# Shaping a minibinder for a Leptospira high-potential iron-sulfur protein

The binding site on this high-potential iron-sulfur protein from Leptospira is chemically mixed. Its loops and short helical stretches set leucine, isoleucine and alanine among amides, hydroxyls and charged groups. A binder has to cover nonpolar surface without stranding polar atoms away from both water and a partner.

Target sequence: MGFITKLVAEKKTSAPLPDGLHPVSESDPTAKALGFHQDAKQTDFNLYPERKEPGSKNQFCIHCAQFTKIDENWGKCNIISSGLVSTKGWCSAWSQRT

Starting design, a helical minibinder of 94 residues: QSPEEIIKEKLKIMKKGRKKILKLIKNPKVAKAMAKNSTFKQLLVKMHRLQTFAKSNPDIAEDPDKYLDFHLMFGSIMFDMKQVLKMIKKILKQ

Modelled complex:
Amino acid sequence: MGFITKLVAEKKTSAPLPDGLHPVSESDPTAKALGFHQDAKQTDFNLYPERKEPGSKNQFCIHCAQFTKIDENWGKCNIISSGLVSTKGWCSAWSQRT
Amino acid sequence: QSPEEIIKEKLKIMKKGRKKILKLIKNPKVAKAMAKNSTFKQLLVKMHRLQTFAKSNPDIAEDPDKYLDFHLMFGSIMFDMKQVLKMIKKILKQ
Repeated sequence: MGFITKLVAEKKTSAPLPDGLHPVSESDPTAKALGFHQDAKQTDFNLYPERKEPGSKNQFCIHCAQFTKIDENWGKCNIISSGLVSTKGWCSAWSQRT
Repeated sequence: QSPEEIIKEKLKIMKKGRKKILKLIKNPKVAKAMAKNSTFKQLLVKMHRLQTFAKSNPDIAEDPDKYLDFHLMFGSIMFDMKQVLKMIKKILKQ
């Protein structure tokens, strides 16, 4: 049963979700079009080299102007609105909270 | 102007328009309205598709079918971009 054990282990990397809410799928068309990942480290740097710039390394959803916090791990985004975004996520529409 | 130069210039035009739209949606009122708008969502997808097409196909200038596809995608993007900018201007006047 090695296949089942492997799959379960790989699926246990996400933080607990608030009841009745689901994370944005990374296959979501808006999320893909903005280069969104729930883990900012997975950003495609060929398409979004701006993420590697010195002033951009600390850009995360938790500090974005579009973000409304739900808990320590999740929030809502005004732009990618099909589900929850991780506090550690990023997209190319990130903007500084005032 | 060579076909290669035309492609590079049009990609630059699209990239500037994308940057302009992303600056405008920093306003949360604009962001909330545009997130629900199908033309805005399609525009984002079309721009991503053209970026990906251009990166995956360095031979666009030499392949007539790819050259046609590029210009059709670009034209569709520019039409949608004008519509989105008009919508955003209306929102900012409210």

All structures and binding effects here are computational predictions, with no experimental measurements behind them. Each variant is made from the working design, the best so far, and compared with it. Replacements always refer to the binder.

## 1. R18Q/R49D

Does R18Q/R49D make the binder bind the target better?

Result: No, it is predicted to bind worse. In helix 1, binder Arg18 hydrogen-bonds to target Ser92 and the backbone of Ala33, whereas the shorter glutamine holds no lasting contact. Position 49, in helix 3, has no stable partner as arginine or aspartate. The lost bonds may matter, but so may the charge reversal, and this variant cannot separate them. The starting design stays.

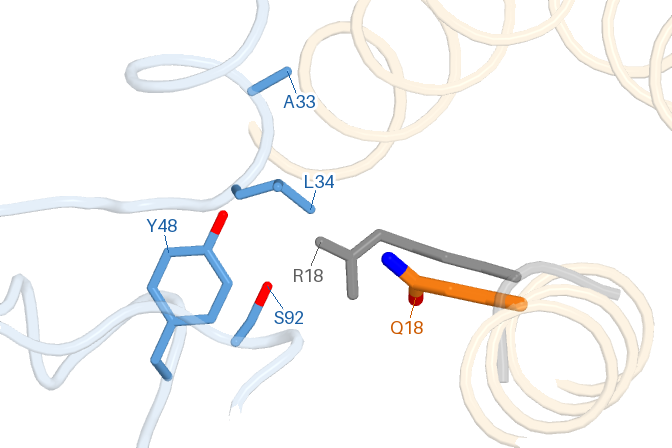
R18Q, with the old side chain gray, the new one orange, and target Ala33, Leu34, Tyr48 and Ser92 blue. Throughout, dashed lines are the polar contacts of just the one model drawn; the description keeps to bonds found in a majority of the models.

## 2. Q51R/K55V

What is the impact of Q51R/K55V on binding strength?

Result: Predicted binding strength increases greatly. In helix 3, binder Gln51 has no regular partner, but arginine lies against target Leu47 and Tyr48, hydrogen-bonds to the Leu47 backbone and forms a salt bridge with Glu50. Its long stem and charged tip appear well matched to this mixed patch. Binder Val55 still rests on target Leu47 but lacks lysine's hydrogen bond to the Asn46 backbone.

Nearby, binder His48 gains packing and a hydrogen bond with target Tyr48. Binder Arg18, Ala31 and Val45 lose their hold on target Ala33, Ile79 and Pro29, respectively. The credit belongs to the pair of replacements, and both enter the working design.

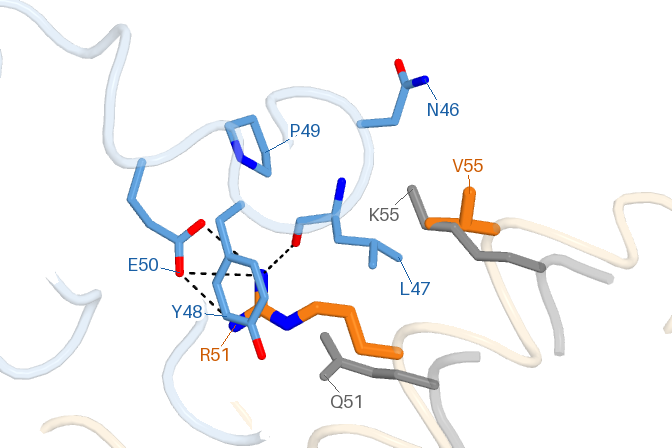
Q51R/K55V beside target Asn46, Leu47, Tyr48, Pro49 and Glu50.

## 3. K15R

Would K15R hurt how this binder sticks to the target?

Result: No, the prediction shows no real effect. At this helix 1 position, neither lysine nor arginine consistently engages the target in the current design, and the positive charge is conserved. Lysine stays.

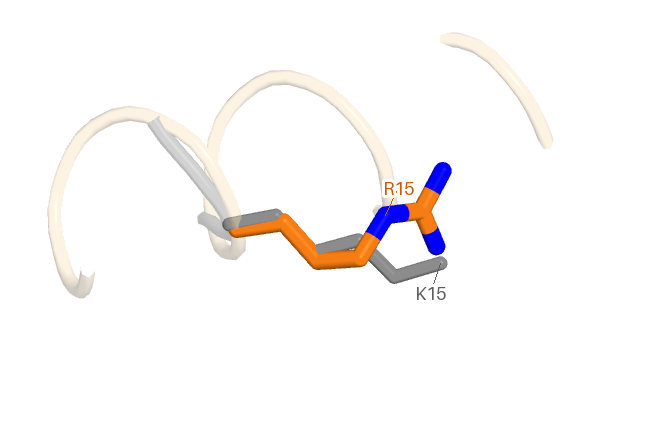
K15R, with no target residue near enough to draw.

## 4. P28K

Does P28K improve binding?

Result: No, predicted binding stays about the same. Binder Pro28, in helix 2, only grazes target Asn78. Lysine brushes target Ala65 as well, but such glancing contact by a flexible side chain probably buries little surface. Proline is retained.

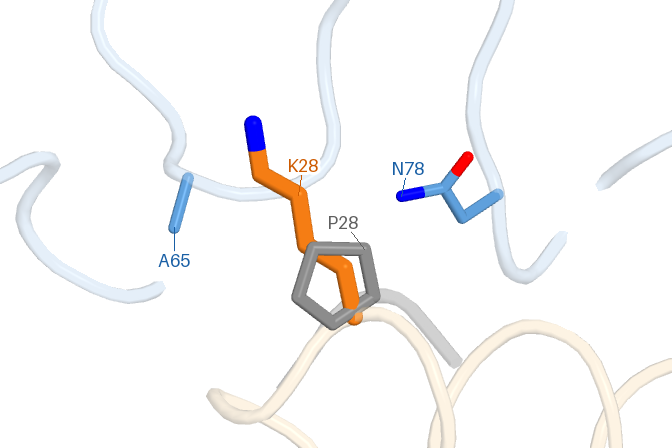
P28K near target Ala65 and Asn78.

## 5. D69E

How does D69E affect binding strength?

Result: Computed binding strength is essentially unaffected. The replacement lengthens an acidic side chain in helix 4 by one carbon, and neither version finds a partner on the target. The working design is unchanged.

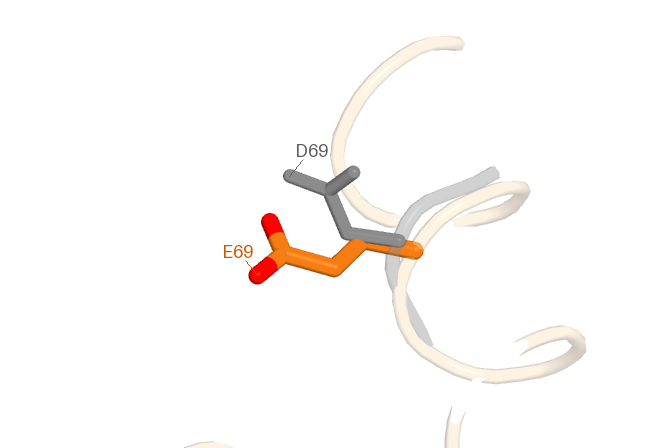
D69E, with no target residue within drawing range.

## 6. K41R

Would K41R weaken the binder's hold?

Result: No, little change is expected. Binder Lys41, in helix 3, skims target Thr30, and arginine does the same. Its extra hydrogen-bond donors add no bond to the target, and the replacement is set aside.

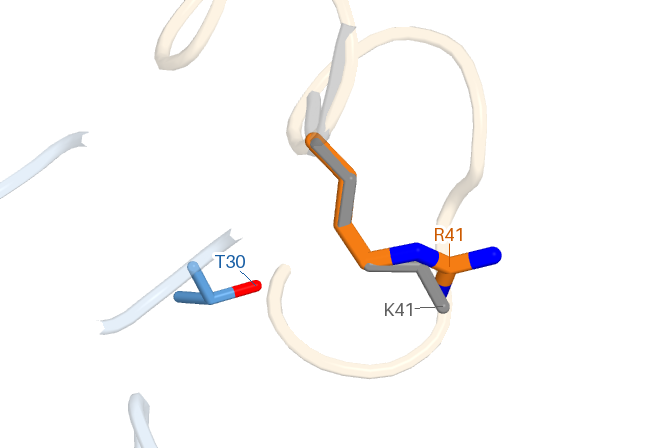
K41R beside target Thr30.

## 7. A31S

Does A31S give tighter binding?

Result: No, modelled binding is about level. Binder Ala31, in helix 2, lightly touches target Gln66, Asn78 and Ile79. Serine forms hydrogen bonds to the first two. These may simply replace bonds that the same polar groups would make with water, leaving little net gain. Alanine stays.

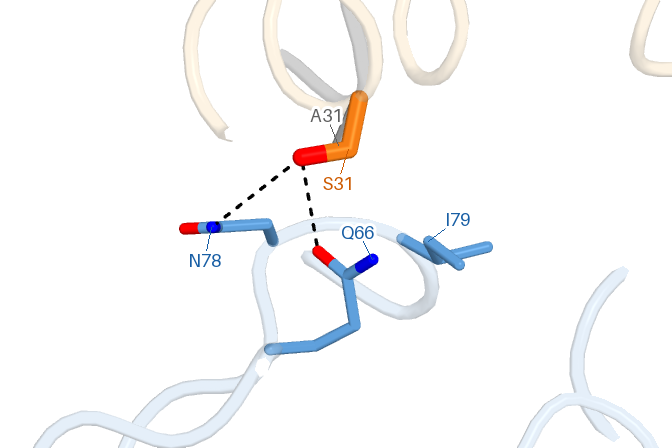
A31S among target Gln66, Asn78 and Ile79.

## 8. K32Q

What does K32Q do to binding strength?

Result: Predicted strength hardly moves. Binder Lys32, in helix 2, lies against target Asn78, while glutamine only just reaches it. Neither that packing nor the positive charge seems to contribute much. The replacement is not carried forward.

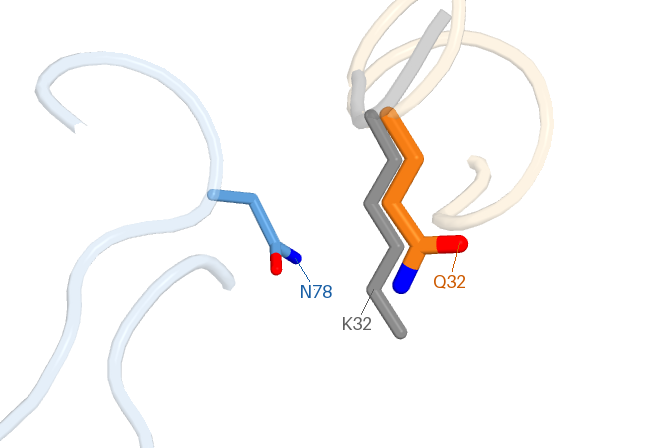
K32Q next to target Asn78.

## 9. L44M/R51F

Would L44M/R51F hurt binding?

Result: Yes, it is predicted to hurt badly. In helix 3, binder Met44 covers target Leu34 as leucine does. Phenylalanine at 51, however, keeps none of arginine's contacts with target Leu47, Tyr48 and Glu50. Binder His48 also loses its packing and hydrogen bond with target Tyr48 and its bond to the target Lys32 backbone, although binder Arg18 regains its bond to target Ala33.

A rigid, uncharged ring disrupting this polar network is a plausible cause, but a contribution from methionine cannot be excluded. Both replacements are dropped.

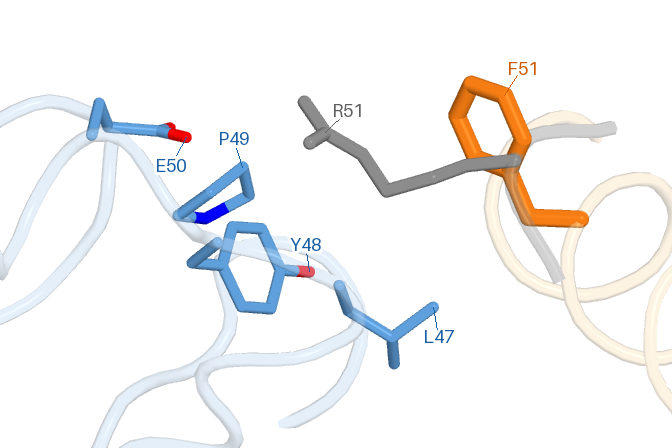
R51F beside target Leu47, Tyr48, Pro49 and Glu50.

## 10. R18F

Does R18F make the binder bind better?

Result: Yes, predicted binding goes up. Binder Arg18 hydrogen-bonds to target Ser92, whereas phenylalanine settles against target Leu34 and Ala93. Covering these nonpolar side chains is probably worth more than the polar bond it replaces.

Other contacts shift too. Binder Lys26 moves its packing from target Ser95 to Ala65, and binder Ala31 and Val55 close up against target Asn78 and Asn46, respectively. Binder His48 loses its packing with target Tyr48, as does binder Arg51 with target Leu47. R18F joins the working design.

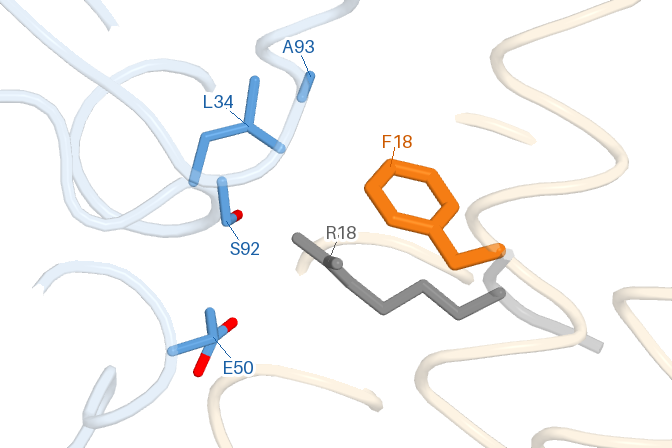
R18F with target Leu34, Glu50, Ser92 and Ala93.

## 11. P28K

What is the impact of P28K now that the binder carries Phe18?

Result: Predicted binding strength is again unaffected. Proline grazes target Asn78, and lysine this time brushes target Thr68 and Asn78. The position appears to remain peripheral, and proline stays.

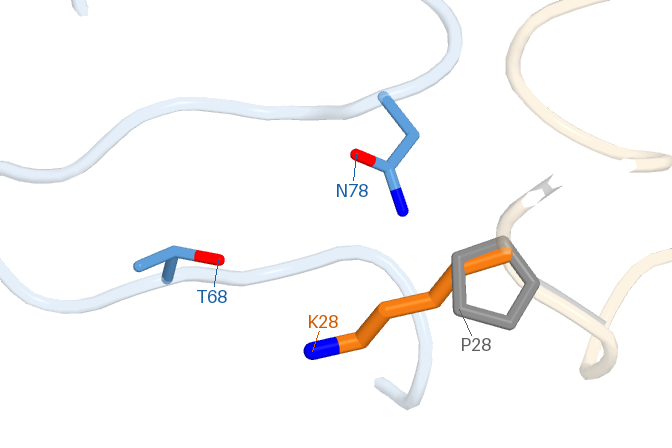
P28K near target Thr68 and Asn78.

## 12. R51L

Would R51L hurt how the binder sticks?

Result: No, no real effect is predicted. Binder Arg51 packs against target Tyr48, hydrogen-bonds to the Leu47 backbone and pairs with Glu50. Leucine merely skims Leu47 and Tyr48. Binder Phe18 also slips off target Leu34, and binder His48 loses its bond to target Tyr48.

The contacts do not explain why these losses cost so little, but the result suggests that the salt bridge is dispensable in this design. Arginine is retained.

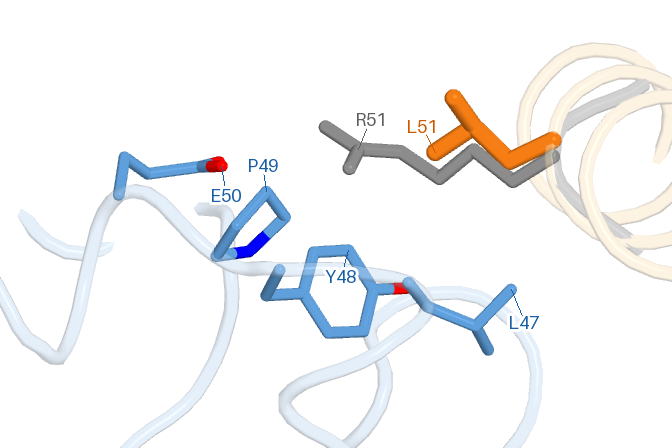
R51L beside target Leu47, Tyr48, Pro49 and Glu50.

## 13. N27D/I91L

Does N27D/I91L strengthen binding?

Result: No, computed binding stays about the same. Binder position 27 lies in a loop and 91 in helix 4, and neither engages the target consistently before or after. Binder Ile25 loses its packing against target Ile79 at no apparent cost. Neither replacement is kept.

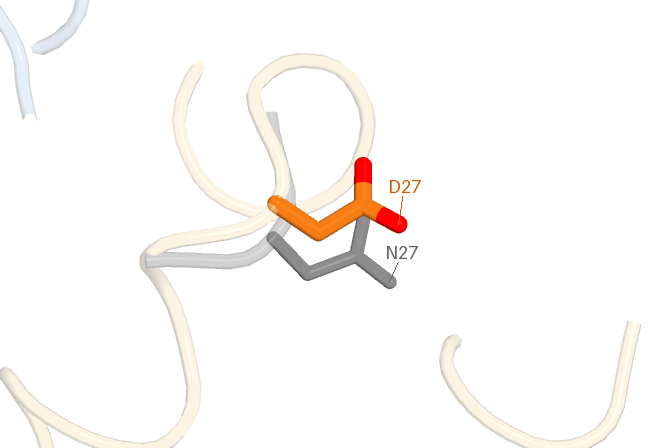
N27D, with no target residue close enough to show.

## 14. K15Y/A31S

How does K15Y/A31S change binding strength?

Result: Modelled strength is much the same. In the working design, binder Lys15 now forms a salt bridge with target Glu50, which tyrosine exchanges for packing on the same residue. At binder position 31, serine trades alanine's packing against target Asn78 for hydrogen bonds to Gln66 and Asn78. Together the exchanges seem to break even, and neither is adopted.

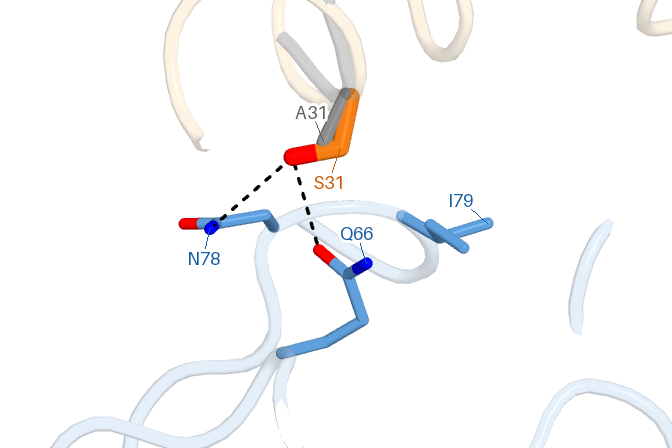
A31S with target Gln66, Asn78 and Ile79.

## 15. V55I

Would V55I loosen the binder's grip?

Result: Yes, a large loss is predicted. Binder Val55 fits against both target Asn46 and Leu47, while isoleucine keeps only Leu47. In helix 1, binder Phe18 leaves target Leu34, and binder Ile25 loses its backbone hydrogen bond to target Gln66 and its packing against Ile79. The binder's Leu22 backbone and Phe40 take over those last two partners, respectively.

One added carbon thus changes contacts across the interface, which suggests that the larger branched side chain fits poorly and shifts the binder. Valine stays.

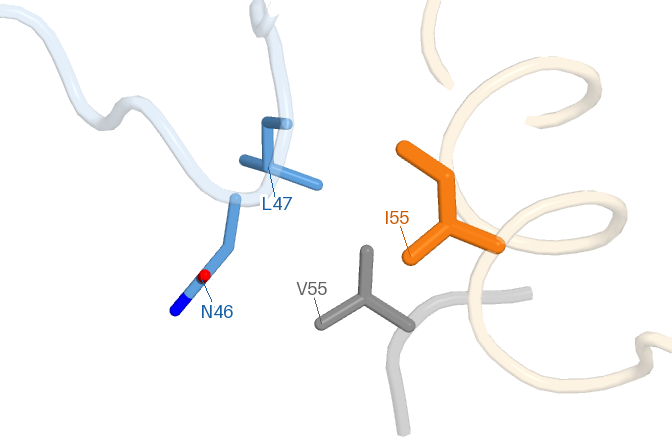
V55I beside target Asn46 and Leu47.

## 16. K32T/V55N

Does K32T/V55N improve binding to the target?

Result: No, binding is expected to stay about the same. Threonine at binder position 32 gives up lysine's contact with target Asn78. Asparagine at 55 preserves valine's packing against target Asn46 and Leu47, and binder His48 regains packing with target Tyr48. Compact size may matter more than hydrophobicity at 55, though the two replacements could offset each other. Neither is kept.

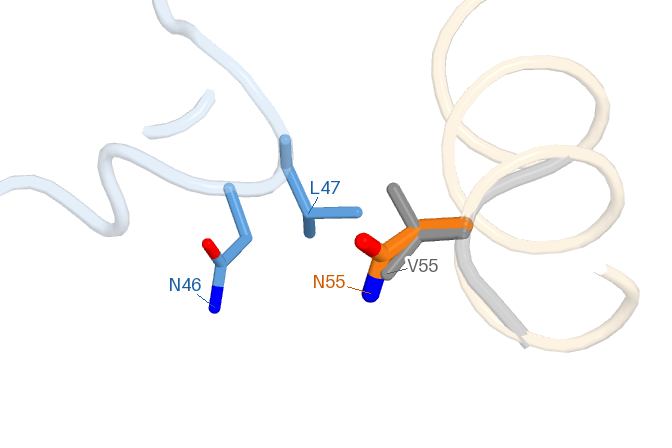
V55N beside target Asn46 and Leu47.

## 17. K15R

What is the impact of K15R on the present working design?

Result: Predicted binding strength is essentially unchanged. Binder Lys15 pairs with target Glu50, whereas arginine lies against Glu50 and forms its salt bridge with target Glu53. Binder His48 and Arg51 regain packing with target Tyr48 and Leu47, respectively. Swapping one acidic partner for another appears to bring no advantage, so lysine stays.

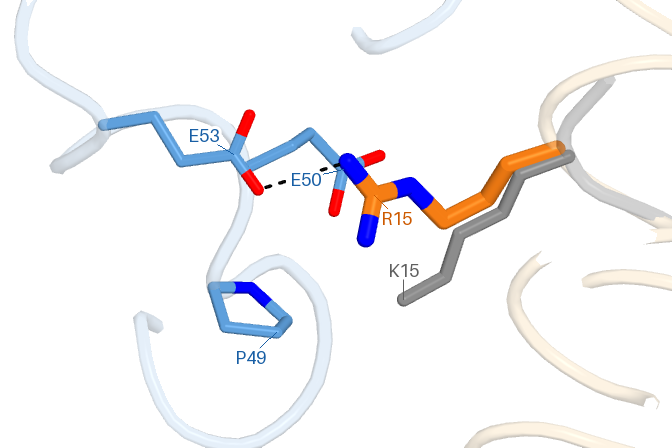
K15R near target Pro49, Glu50 and Glu53.

## 18. R49D

Would R49D on its own hurt binding?

Result: Yes, it is predicted to hurt. Neither side chain holds a lasting target contact, yet binder Phe18 loses its packing against target Leu34 and Ala93. The backbone hydrogen bond to target Gln66 passes from binder Ile25 to Leu22, and binder Phe40 gains contact with target Ile79.

The effect seems indirect, perhaps because the charge reversal alters how the helices sit. This also cautions against blaming the loss in variant 1 on R18Q alone. Arginine stays.

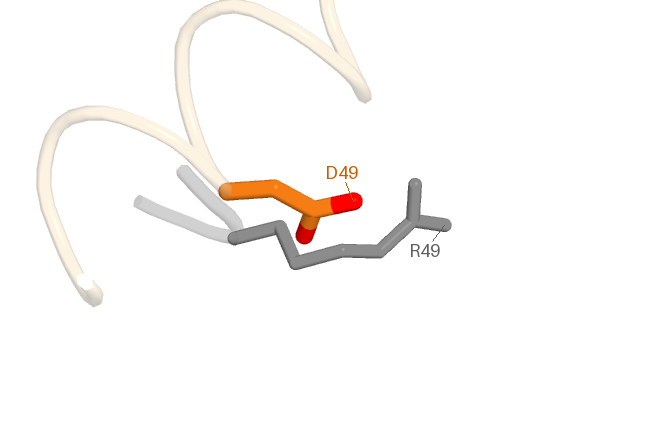
R49D, with no target residue near enough to appear.

## What this target wants from a binder

The best design carries R18F/Q51R/K55V and is predicted to bind far better than the starting design, with a confidently modelled interface.

Final sequence: QSPEEIIKEKLKIMKKGFKKILKLIKNPKVAKAMAKNSTFKQLLVKMHRLRTFAVSNPDIAEDPDKYLDFHLMFGSIMFDMKQVLKMIKKILKQ

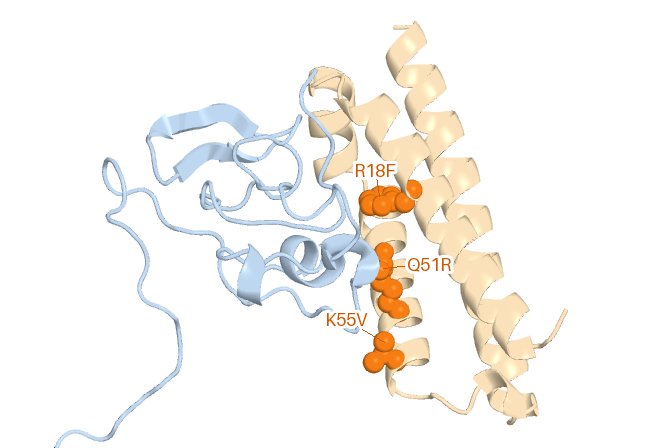
The whole final complex, with the target pale blue, the binder pale orange and the side chains that differ from the start as orange spheres.

In helix 1, the predictions favor nonpolar cover for target Leu34 and Ala93. Phenylalanine at binder position 18 supplies it and is the only replacement to bring a gain by itself. Binder Leu22 shares this patch, as does Leu44 from helix 3. Binder Ile25 and Ala35 cover target Ile79, although no variant tests those two positions.

In helix 3, the predictions favor a compact side chain at 55 that fits against both target Asn46 and Leu47. Valine serves, and asparagine appears tolerated. Binder His48 and Arg51 provide polar contacts around target Tyr48 and Glu50, but leucine does about as well at 51 when binder Phe18 is present.

The predictions argue against isoleucine at 55, aspartate at 49 and the L44M/R51F pair. They show little reward for the replacements tried at binder positions 15, 28, 31, 32 and 41, even where new hydrogen bonds form. Overall, they favor nonpolar cover at 18, a close fit at 55 and keeping arginine at 49, despite its lack of a direct partner on the target.